Client: The target is the probable transcriptional regulatory protein Adeh_2184 from Anaeromyxobacter dehalogenans.

Target sequence: MGRIFETRKATMFARWNKMAKAFTRISKDIAIAVKGGGPNPDNNPALRRVLQNARHLNMPKDKVEAAIKRASGQDQQAYEVVVYEGYAPHGVAVMVETATDNVVRTVANVRMHFKNNGGNMGNTGSVAFQFRRMGVFRLAPEGIDQDALELDLIDHGLEEMGESTGEKGEKVLVIRCAFESFGQLQAALEQRKLNVLSSESEYVAQTPVQLPEEQAREVLELVDALEQDEDVQHVFHNLA

Starting binder: SRPKFKTLKELLEYGYRDFMEKAREHGMPEEEAERLFERFLELGEKIFGDNAQSEEVLDQYLDLYLEFMEVFFGL

Co-folded model of the target and the binder:
Amino acid sequence: MGRIFETRKATMFARWNKMAKAFTRISKDIAIAVKGGGPNPDNNPALRRVLQNARHLNMPKDKVEAAIKRASGQDQQAYEVVVYEGYAPHGVAVMVETATDNVVRTVANVRMHFKNNGGNMGNTGSVAFQFRRMGVFRLAPEGIDQDALELDLIDHGLEEMGESTGEKGEKVLVIRCAFESFGQLQAALEQRKLNVLSSESEYVAQTPVQLPEEQAREVLELVDALEQDEDVQHVFHNLA
Amino acid sequence: SRPKFKTLKELLEYGYRDFMEKAREHGMPEEEAERLFERFLELGEKIFGDNAQSEEVLDQYLDLYLEFMEVFFGL
């Protein structure tokens, strides 16, 4: 009796907490984008990408509007993006992207997460060479002639295209470019009025590391501790 | 039959009364019911903020409440 009920209860609250954290991260991304290019999406490609991500995650429009208003008004919080680098157990490289209003707090906490979970924080550049920074677009695949689109987009910075599975099990089309081409590819997709679900920059591992299940679990404990930190936006690593 | 609300305060006052009434009907201790509703409020504030005002967003918040009721009381 209680086991199935407790599982449904725990699953519901876990899903709601994941949603709340995602919306907090998007609110920080809005603040950063508005500070960089202003509150008008027509004149701010970075803000258009963040708003697209917010729609994909069903972020309430009132919350989005409030975040834009705060970022453009007198009560704005200033966030700095700082990337930390280090190693998890078993030689797995880790990149930690943060958005913070207090760098001293953030570096101390990130260093502590590494230390407490069997890792070591390194200096800038210590593991970045194991990753490539890329622009990543996820599209709804319906109605798309993928071969024709791939040929068309090569001239606009496309390097990779392939299908993947979204969080709900749905098919998504994934398109990647070098980070330097992010804006170019965004413009090409917008011009073609394609249904872009999300647009993000990611640190993509060049050579994944394979580990036995027990060792992988140790790495993922560090990754989870970092992801729970309120200053951390994204964690990238080369565990397969 | 789906209720509509003009303000977030009205929605949350309705939700509290409705939840506490159903909790009593199902034999849930009052202290447990209060703690659970507080947890619902904390997560709802994180998801929707404290300034939900549009009918669409209030309907989304109500959907969250109805899921809460389904999980605990079967509706």
């Amino acid at each position: 009796m209680g086991r199935i009920f407790e599982t449904r209860k725990a699953t519901m609250f876990a899903r709601w907490n994941k949603m709340a954290k995602a919306f907090t991260r998007i609110s920080k991304d809005i603040a950063i984008a508005v500070k960089g290019g202003g509150p008008n999406p027509d004149n701010n490609p970075a803000l258009r990408r963040v708003l697209q991500n917010a729609r994909h995650l069903n972020m309430p429009k009132d919350k989005v509007e409030a975040a834009i208003k705060r970022a453009s008004g007198q009560d704005q919080q200033a966030y700095e993006v700082v990337v930390y680098e280090g190693y998890a157990p078993h030689g797995v490289a880790v990149m930690v992207e943060t958005a913070t209003d207090n760098v001293v707090r953030t570096v101390a906490n990130v260093r502590m997460h590494f230390k407490n979970n069997g890792g070591n924080m390194g200096n800038t550049g210590s593991v970045a060479f194991q990753f490539r920074r890329m622009g990543v677009f996820r599209l709804a695949p319906e109605g798309i002639d993928q071969d024709a689109l791939e040929l068309d987009l090569i001239d606009h910075g496309l390097e990779e295209m392939g299908e993947s599975t979204g969080e709900k099990g749905e098919k998504v089309l994934v398109i990647r470019c070098a980070f330097e081409s992010f804006g170019q590819l965004q413009a090409a997709l917008e011009q073609r009025k394609l249904n872009v679900l999300s647009s993000e920059s990611e640190y993509v591992a060049q050579t994944p590391v394979q580990l036995p299940e027990e060792q992988a679990r140790e790495v993922l404990e560090l990754v989870d501790a970092l992801e729970q930190d309120e200053d951390v936006q994204h964690v990238f690593h080369n565990l397969a | 039959s789906r209720p509509k609300f003009k303000t977030l305060k009205e929605l949350l006052e309705y939700g509290y009364r409705d939840f506490m009434e159903k909790a009593r009907e199902h034999g849930m201790p009052e202290e447990e019911a209060e703690r659970l509703f507080e947890r619902f409020l904390e997560l709802g504030e994180k998801i929707f903020g404290d300034n939900a005002q549009s009918e669409e967003v209030l309907d989304q918040y109500l959907d969250l409440y109805l899921e809460f009721m389904e999980v605990f009381f079967g509706l």

Consultant: Every structure and outcome here is a computed prediction, untested by experiment.

Client: What happens to the binder with tryptophan in place of Lys46, Glu67 and Phe72, and tyrosine in place of Ile47?

Consultant: This mutant is predicted to bind far more weakly than the start, which remains our reference for comparison. Originally, binder Lys46 and Ile47 lie against target Ala20, Glu67 forms a salt bridge with target Arg15, and Phe72 meets target Lys9 and Phe13. Bigger rings may crowd these sites, but the mutant cannot be placed reliably.

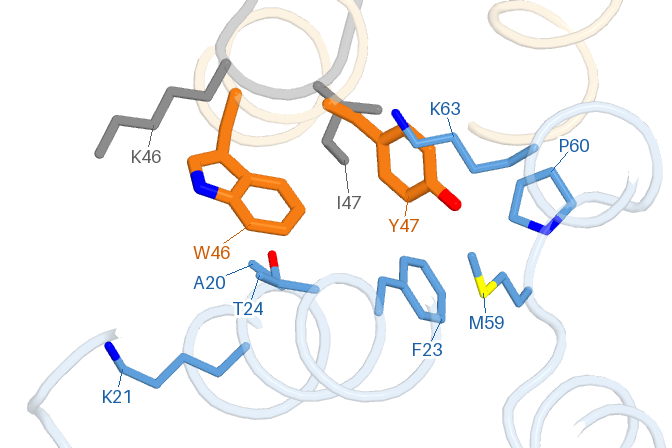
Tyrosine in place of Ile47 and tryptophan in place of Lys46 near target Ala20 and Phe23, with the reference overlaid on the new pose (old side chains gray, new orange, target residues blue). Dashes in these pictures mark polar contacts in a single prediction; the text counts only contacts that most of the models share.

Client: What about isoleucine in place of Leu43 and arginine in place of Ala52?

Consultant: Predicted binding is about the same, so the reference stays. Isoleucine, similarly hydrophobic, still covers target Phe13 and Trp16. Arg52 adds a hydrogen bond to the backbone of target Asp62, perhaps offset by the nearby positive charges of target Lys63 and Arg70.

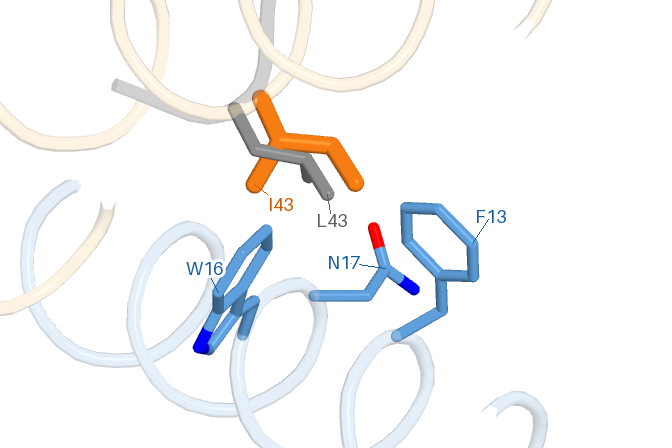
Isoleucine in place of Leu43, beside target Phe13, Trp16 and Asn17.

Client: And tyrosine in place of Lys46, with lysine in place of Ala52?

Consultant: The pair is predicted to bind far more weakly and is dropped. In the reference, Lys46 touches target Ala20 and hydrogen-bonds through its backbone to target Lys63, while Ala52 only grazes target Asp62. Without a dependable structure for the mutant, the cause is unclear.

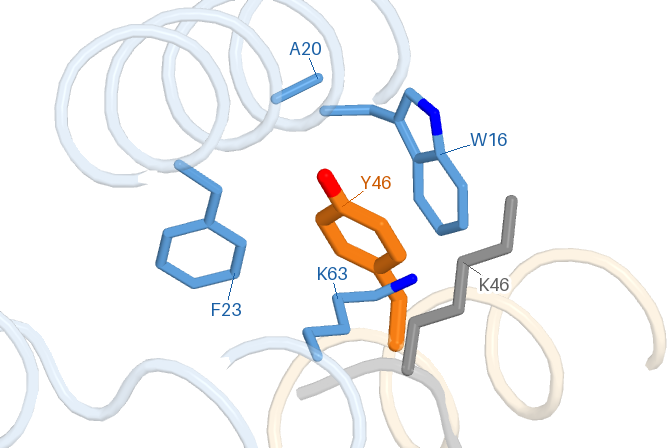
Tyrosine in place of Lys46 near target Ala20 and Lys63, with the reference overlaid.

Client: How about tyrosine in place of Ser54 and aspartate in place of Glu56?

Consultant: Modelled binding is far weaker, and the reference stands. Binder Ser54 hydrogen-bonds to target Asp62, and Glu56 pairs with target Lys61. A bulky ring and a shorter acid might disrupt these links, though the mutant's position is uncertain.

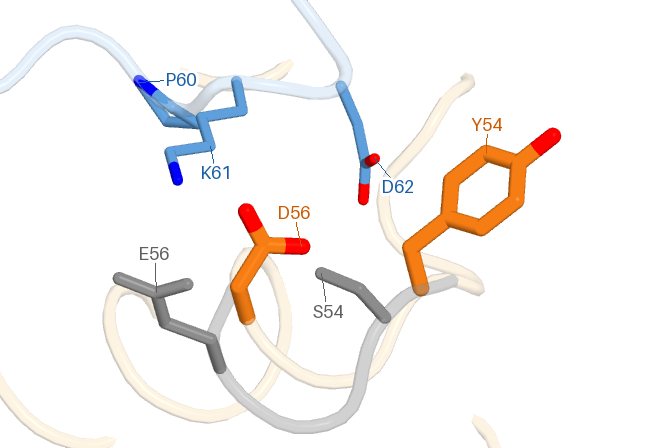
Aspartate in place of Glu56 and tyrosine in place of Ser54, near target Lys61 and Asp62.

Client: Suppose we have tryptophan in place of Ile47 and Gln60, glutamine in place of Glu56, and lysine in place of Val57?

Consultant: That mutant is expected to bind far more weakly and is set aside. Its bound arrangement is unresolved. Binder Ile47 normally nestles among target Trp16, Met19, Ala20 and Phe23, where tryptophan may not fit. Removing an acid and adding lysine near target Lys61 could also hurt.

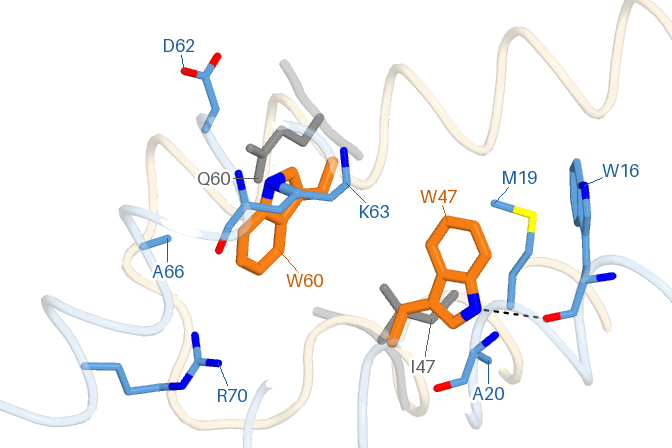
Tryptophan in place of Ile47 and Gln60, with target Trp16, Met19 and Asp62 and the reference overlaid.

Client: What comes of serine in place of Gln53 and methionine in place of Leu64?

Consultant: The mutant is predicted to bind more tightly and becomes the reference. In the binder's loop, Ser53 keeps the backbone hydrogen bond to target Asp62. On the third helix, Met64 still rests against target Trp16, while Val71 gains contact with target Arg8 and Phe72 with target Met12. Flexible methionine may help that helix settle, but its effect cannot be separated from serine's.

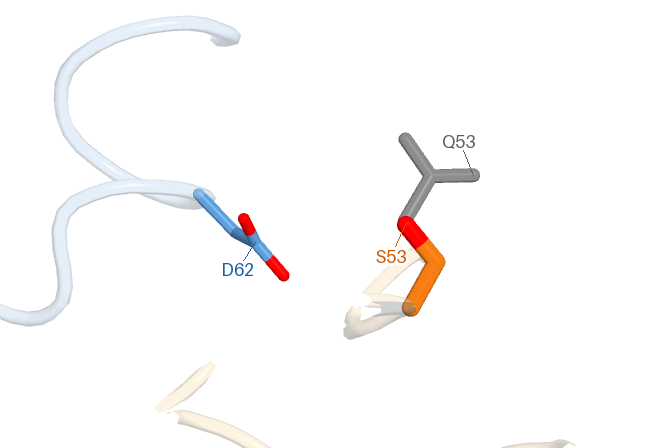
Serine in place of Gln53, beside target Asp62.

Client: And aspartate in place of Val57, with leucine in place of Phe68?

Consultant: Tighter binding is predicted, so both join the reference. Valine touches target Pro60 and Asp62; aspartate keeps those contacts and hydrogen-bonds to the backbone of target Lys61 and Asp62. Backbone amides suit a carboxylate, which may outweigh repulsion from the target's acid. Leu68 still meets target Trp16 and could also contribute.

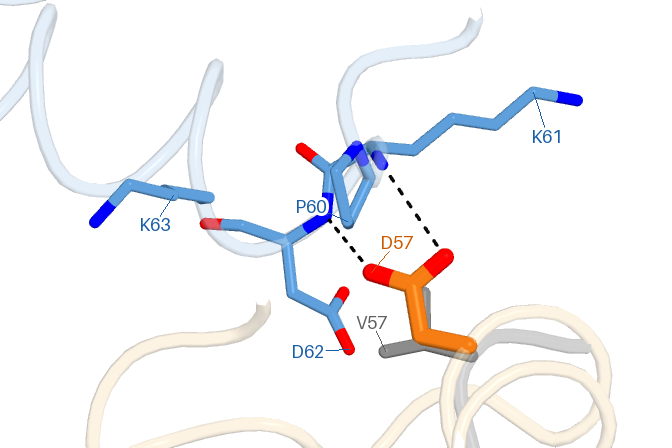
Aspartate in place of Val57, against target Pro60, Lys61 and Asp62.

Client: What about isoleucine in place of Leu43, alanine in place of Gly44, serine in place of Asp57, and leucine in place of Phe72?

Consultant: Computed binding hardly changes, and none is kept. Ile43 retains target Phe13 and Trp16, and position 44 makes no lasting contact. Ser57 trades the backbone bonds for a hydrogen bond to the side chain of target Asp62. Leu72 leaves target Met12 and Phe13 for Phe5. Gains and losses may cancel.

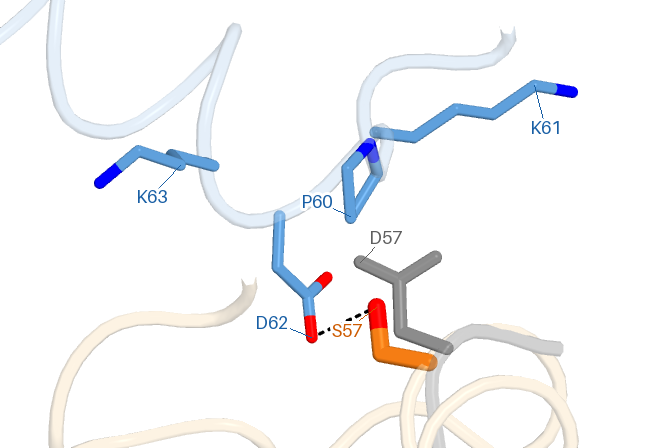
Serine in place of Asp57, near target Lys61 and Asp62.

Client: How does the binder fare with aspartate in place of Glu13 and proline in place of Ala52?

Consultant: It is predicted to bind about as tightly, leaving the reference unchanged. That fits their peripheral roles: before and after, binder position 13 has no steady contact, and position 52 merely brushes target Asp62.

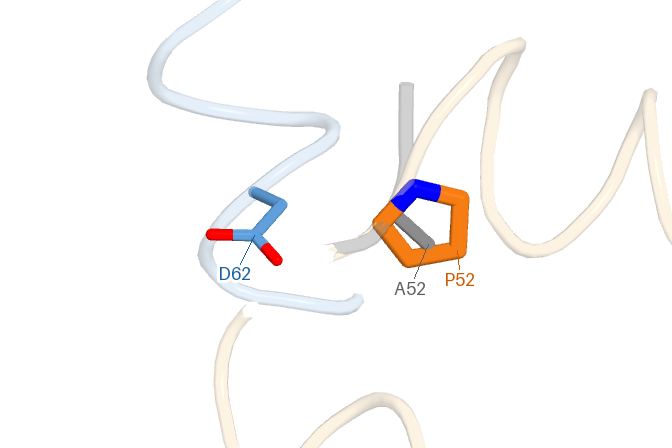
Proline in place of Ala52, near target Asp62.

Client: And asparagine in place of Asp57, with phenylalanine in place of Glu67?

Consultant: This one is predicted to bind more weakly and is discarded. Asn57 bonds to the side chain of target Asp62 instead of the backbone. Phe67 still lies against target Met12 and Trp16 but loses the salt bridge to Arg15. Since the Ser57 mutant tolerates a similar trade, the missing salt bridge seems the likelier cause.

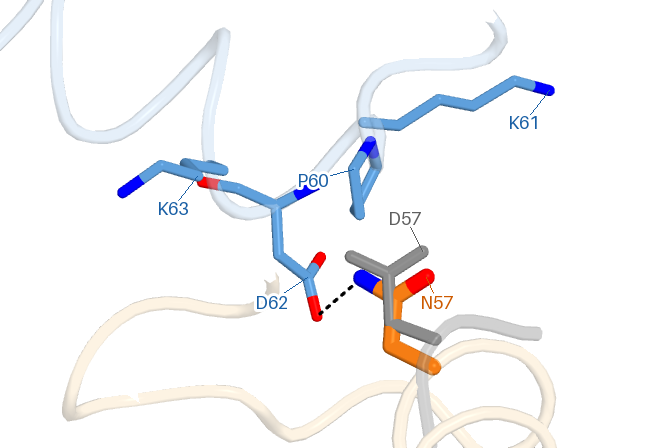
Asparagine in place of Asp57, near target Lys61 and Asp62.

Client: What follows from tyrosine in place of Arg39 and valine in place of Lys46?

Consultant: Predicted affinity stays level, so the reference holds. Tyr39 keeps the contact with target Phe13. Val46 preserves both the packing against target Ala20 and the backbone bond to target Lys63, suggesting that lysine's charge is dispensable here.

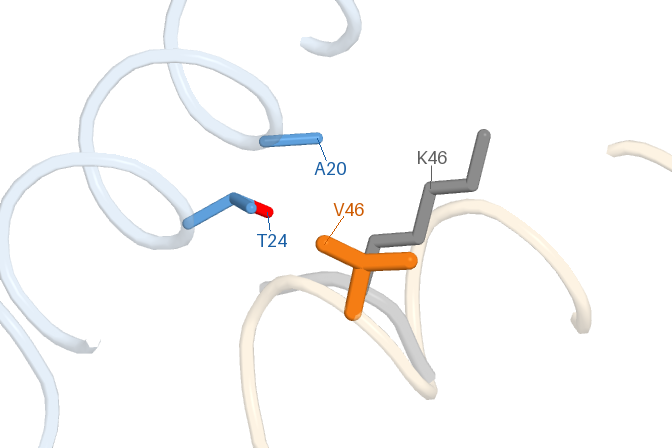
Valine in place of Lys46, beside target Ala20 and Thr24.

Client: What about valine in place of Leu41, phenylalanine in place of Leu43, threonine in place of Ser53, and leucine in place of Phe72?

Consultant: Expected binding is much the same, and none carries forward. Position 41 stays off the interface. Phe43 covers target Phe13, Trp16 and Asn17 as leucine does, and Thr53 keeps its backbone bond to target Asp62. Leu72 again meets target Phe5 and Lys9.

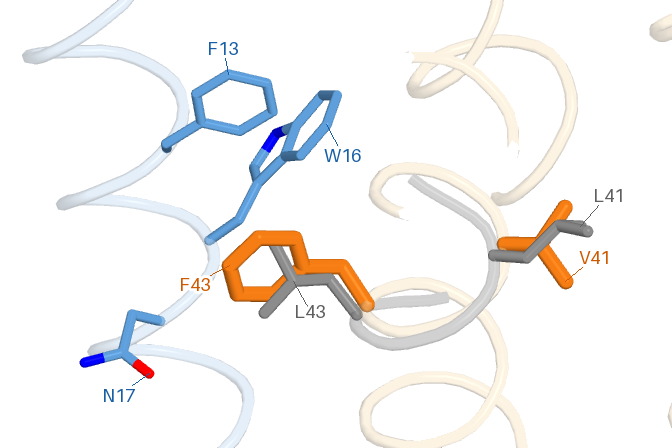
Phenylalanine in place of Leu43 and valine in place of Leu41, with target Phe13, Trp16 and Asn17.

Client: And lysine in place of Ser54, with tyrosine in place of Glu56?

Consultant: Weaker binding is predicted, so the reference remains. Lys54 gains salt bridges with target Asp62 and Glu65, while Tyr56 hydrogen-bonds to target Asn58 but gives up the salt bridge to Lys61. The new links apparently cannot make up for the original serine and glutamate.

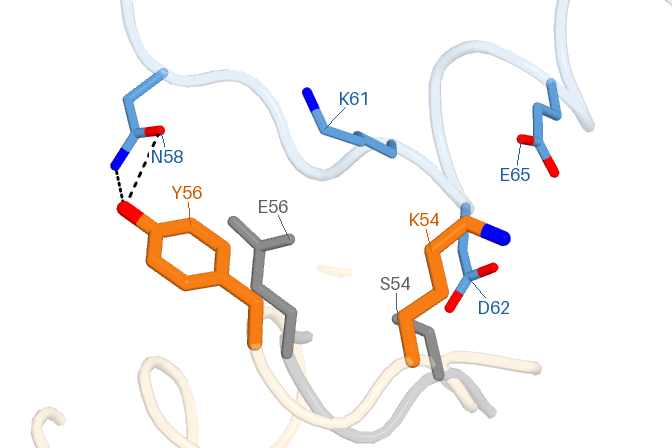
Lysine in place of Ser54 and tyrosine in place of Glu56, among target Asn58, Lys61, Asp62 and Glu65.

Client: How about tyrosine in place of Leu43, Lys46 and Glu67, and histidine in place of Asp57?

Consultant: The mutant is predicted to bind far more weakly and is left behind. No trustworthy pose emerges. It removes the acids that engage target Arg15 and the backbone of target Lys61 and Asp62, and adds bulk near target Trp16 and Ala20. Any of these could matter.

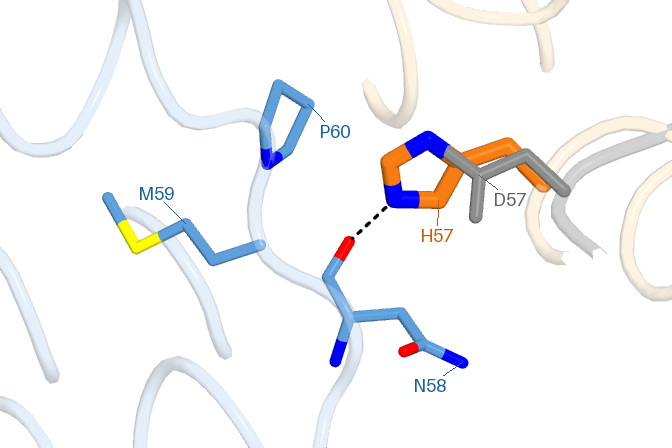
Histidine in place of Asp57 near target Asn58, Met59 and Pro60, with the reference overlaid.

Client: What happens with aspartate in place of Glu13, arginine in place of Glu45, methionine in place of Gln60, and alanine in place of Phe72?

Consultant: This mutant is predicted to bind more tightly and becomes the reference. Binder positions 13, 45 and 60 make little or no contact either way. Ala72 surrenders packing against target Lys9, Met12 and Phe13, and Leu68 leaves target Trp16. However, Leu36 reaches target Lys9, Val71 reaches target Phe5, and Glu67 hydrogen-bonds to target Trp16. Removing the ring may let neighbors settle, but the contacts do not clearly explain the gain.

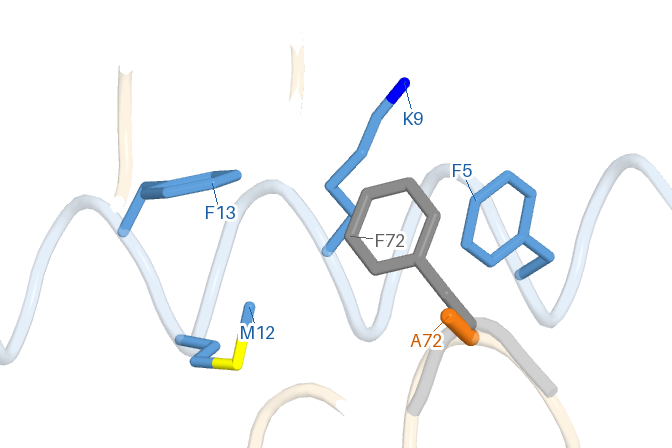
Alanine in place of Phe72, with target Phe5, Lys9, Met12 and Phe13.

Client: Which design is best overall?

Consultant: That latest reference, predicted to bind far more tightly than the start. It carries Asp13, Arg45, Ser53, Asp57, Met60, Met64, Leu68 and Ala72.

Final binder: SRPKFKTLKELLDYGYRDFMEKAREHGMPEEEAERLFERFLELGRKIFGDNASSEEDLDMYLDMYLELMEVAFGL

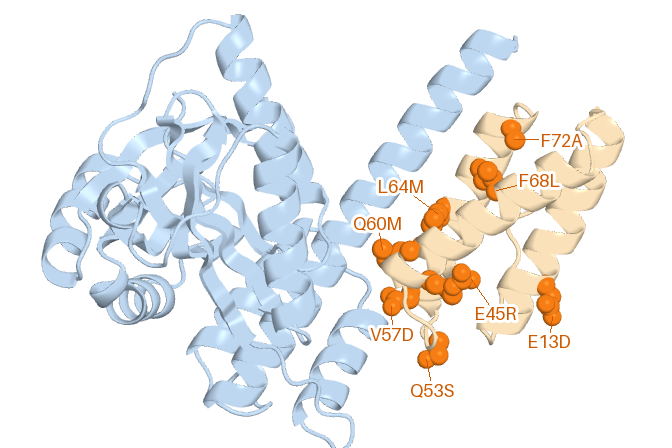
The final complex, with the target pale blue, the binder pale orange and side chains differing from the start as orange spheres.

Client: What does this target want from a binder?

Consultant: The predictions favor a hydrophobic face against the target's helical stretch from Phe5 to Phe23, centered on Trp16. Binder Leu36, Phe40, Leu43, Ile47, Met64 and Val71 supply it. Position 43 accepts isoleucine or phenylalanine, and position 72 can be small. Alongside, binder Glu67 and Glu70 pair with target Arg15 and Arg8.

Around target Lys61 and Asp62, they favor compact hydrogen-bonding partners: binder Ser54, Asp57 and the loop backbone. They disfavor mutants with large rings at binder positions 46, 47 or 67, bulky residues at 54, or a replacement for Glu56. Because those changes always come with others, each warning remains an inference.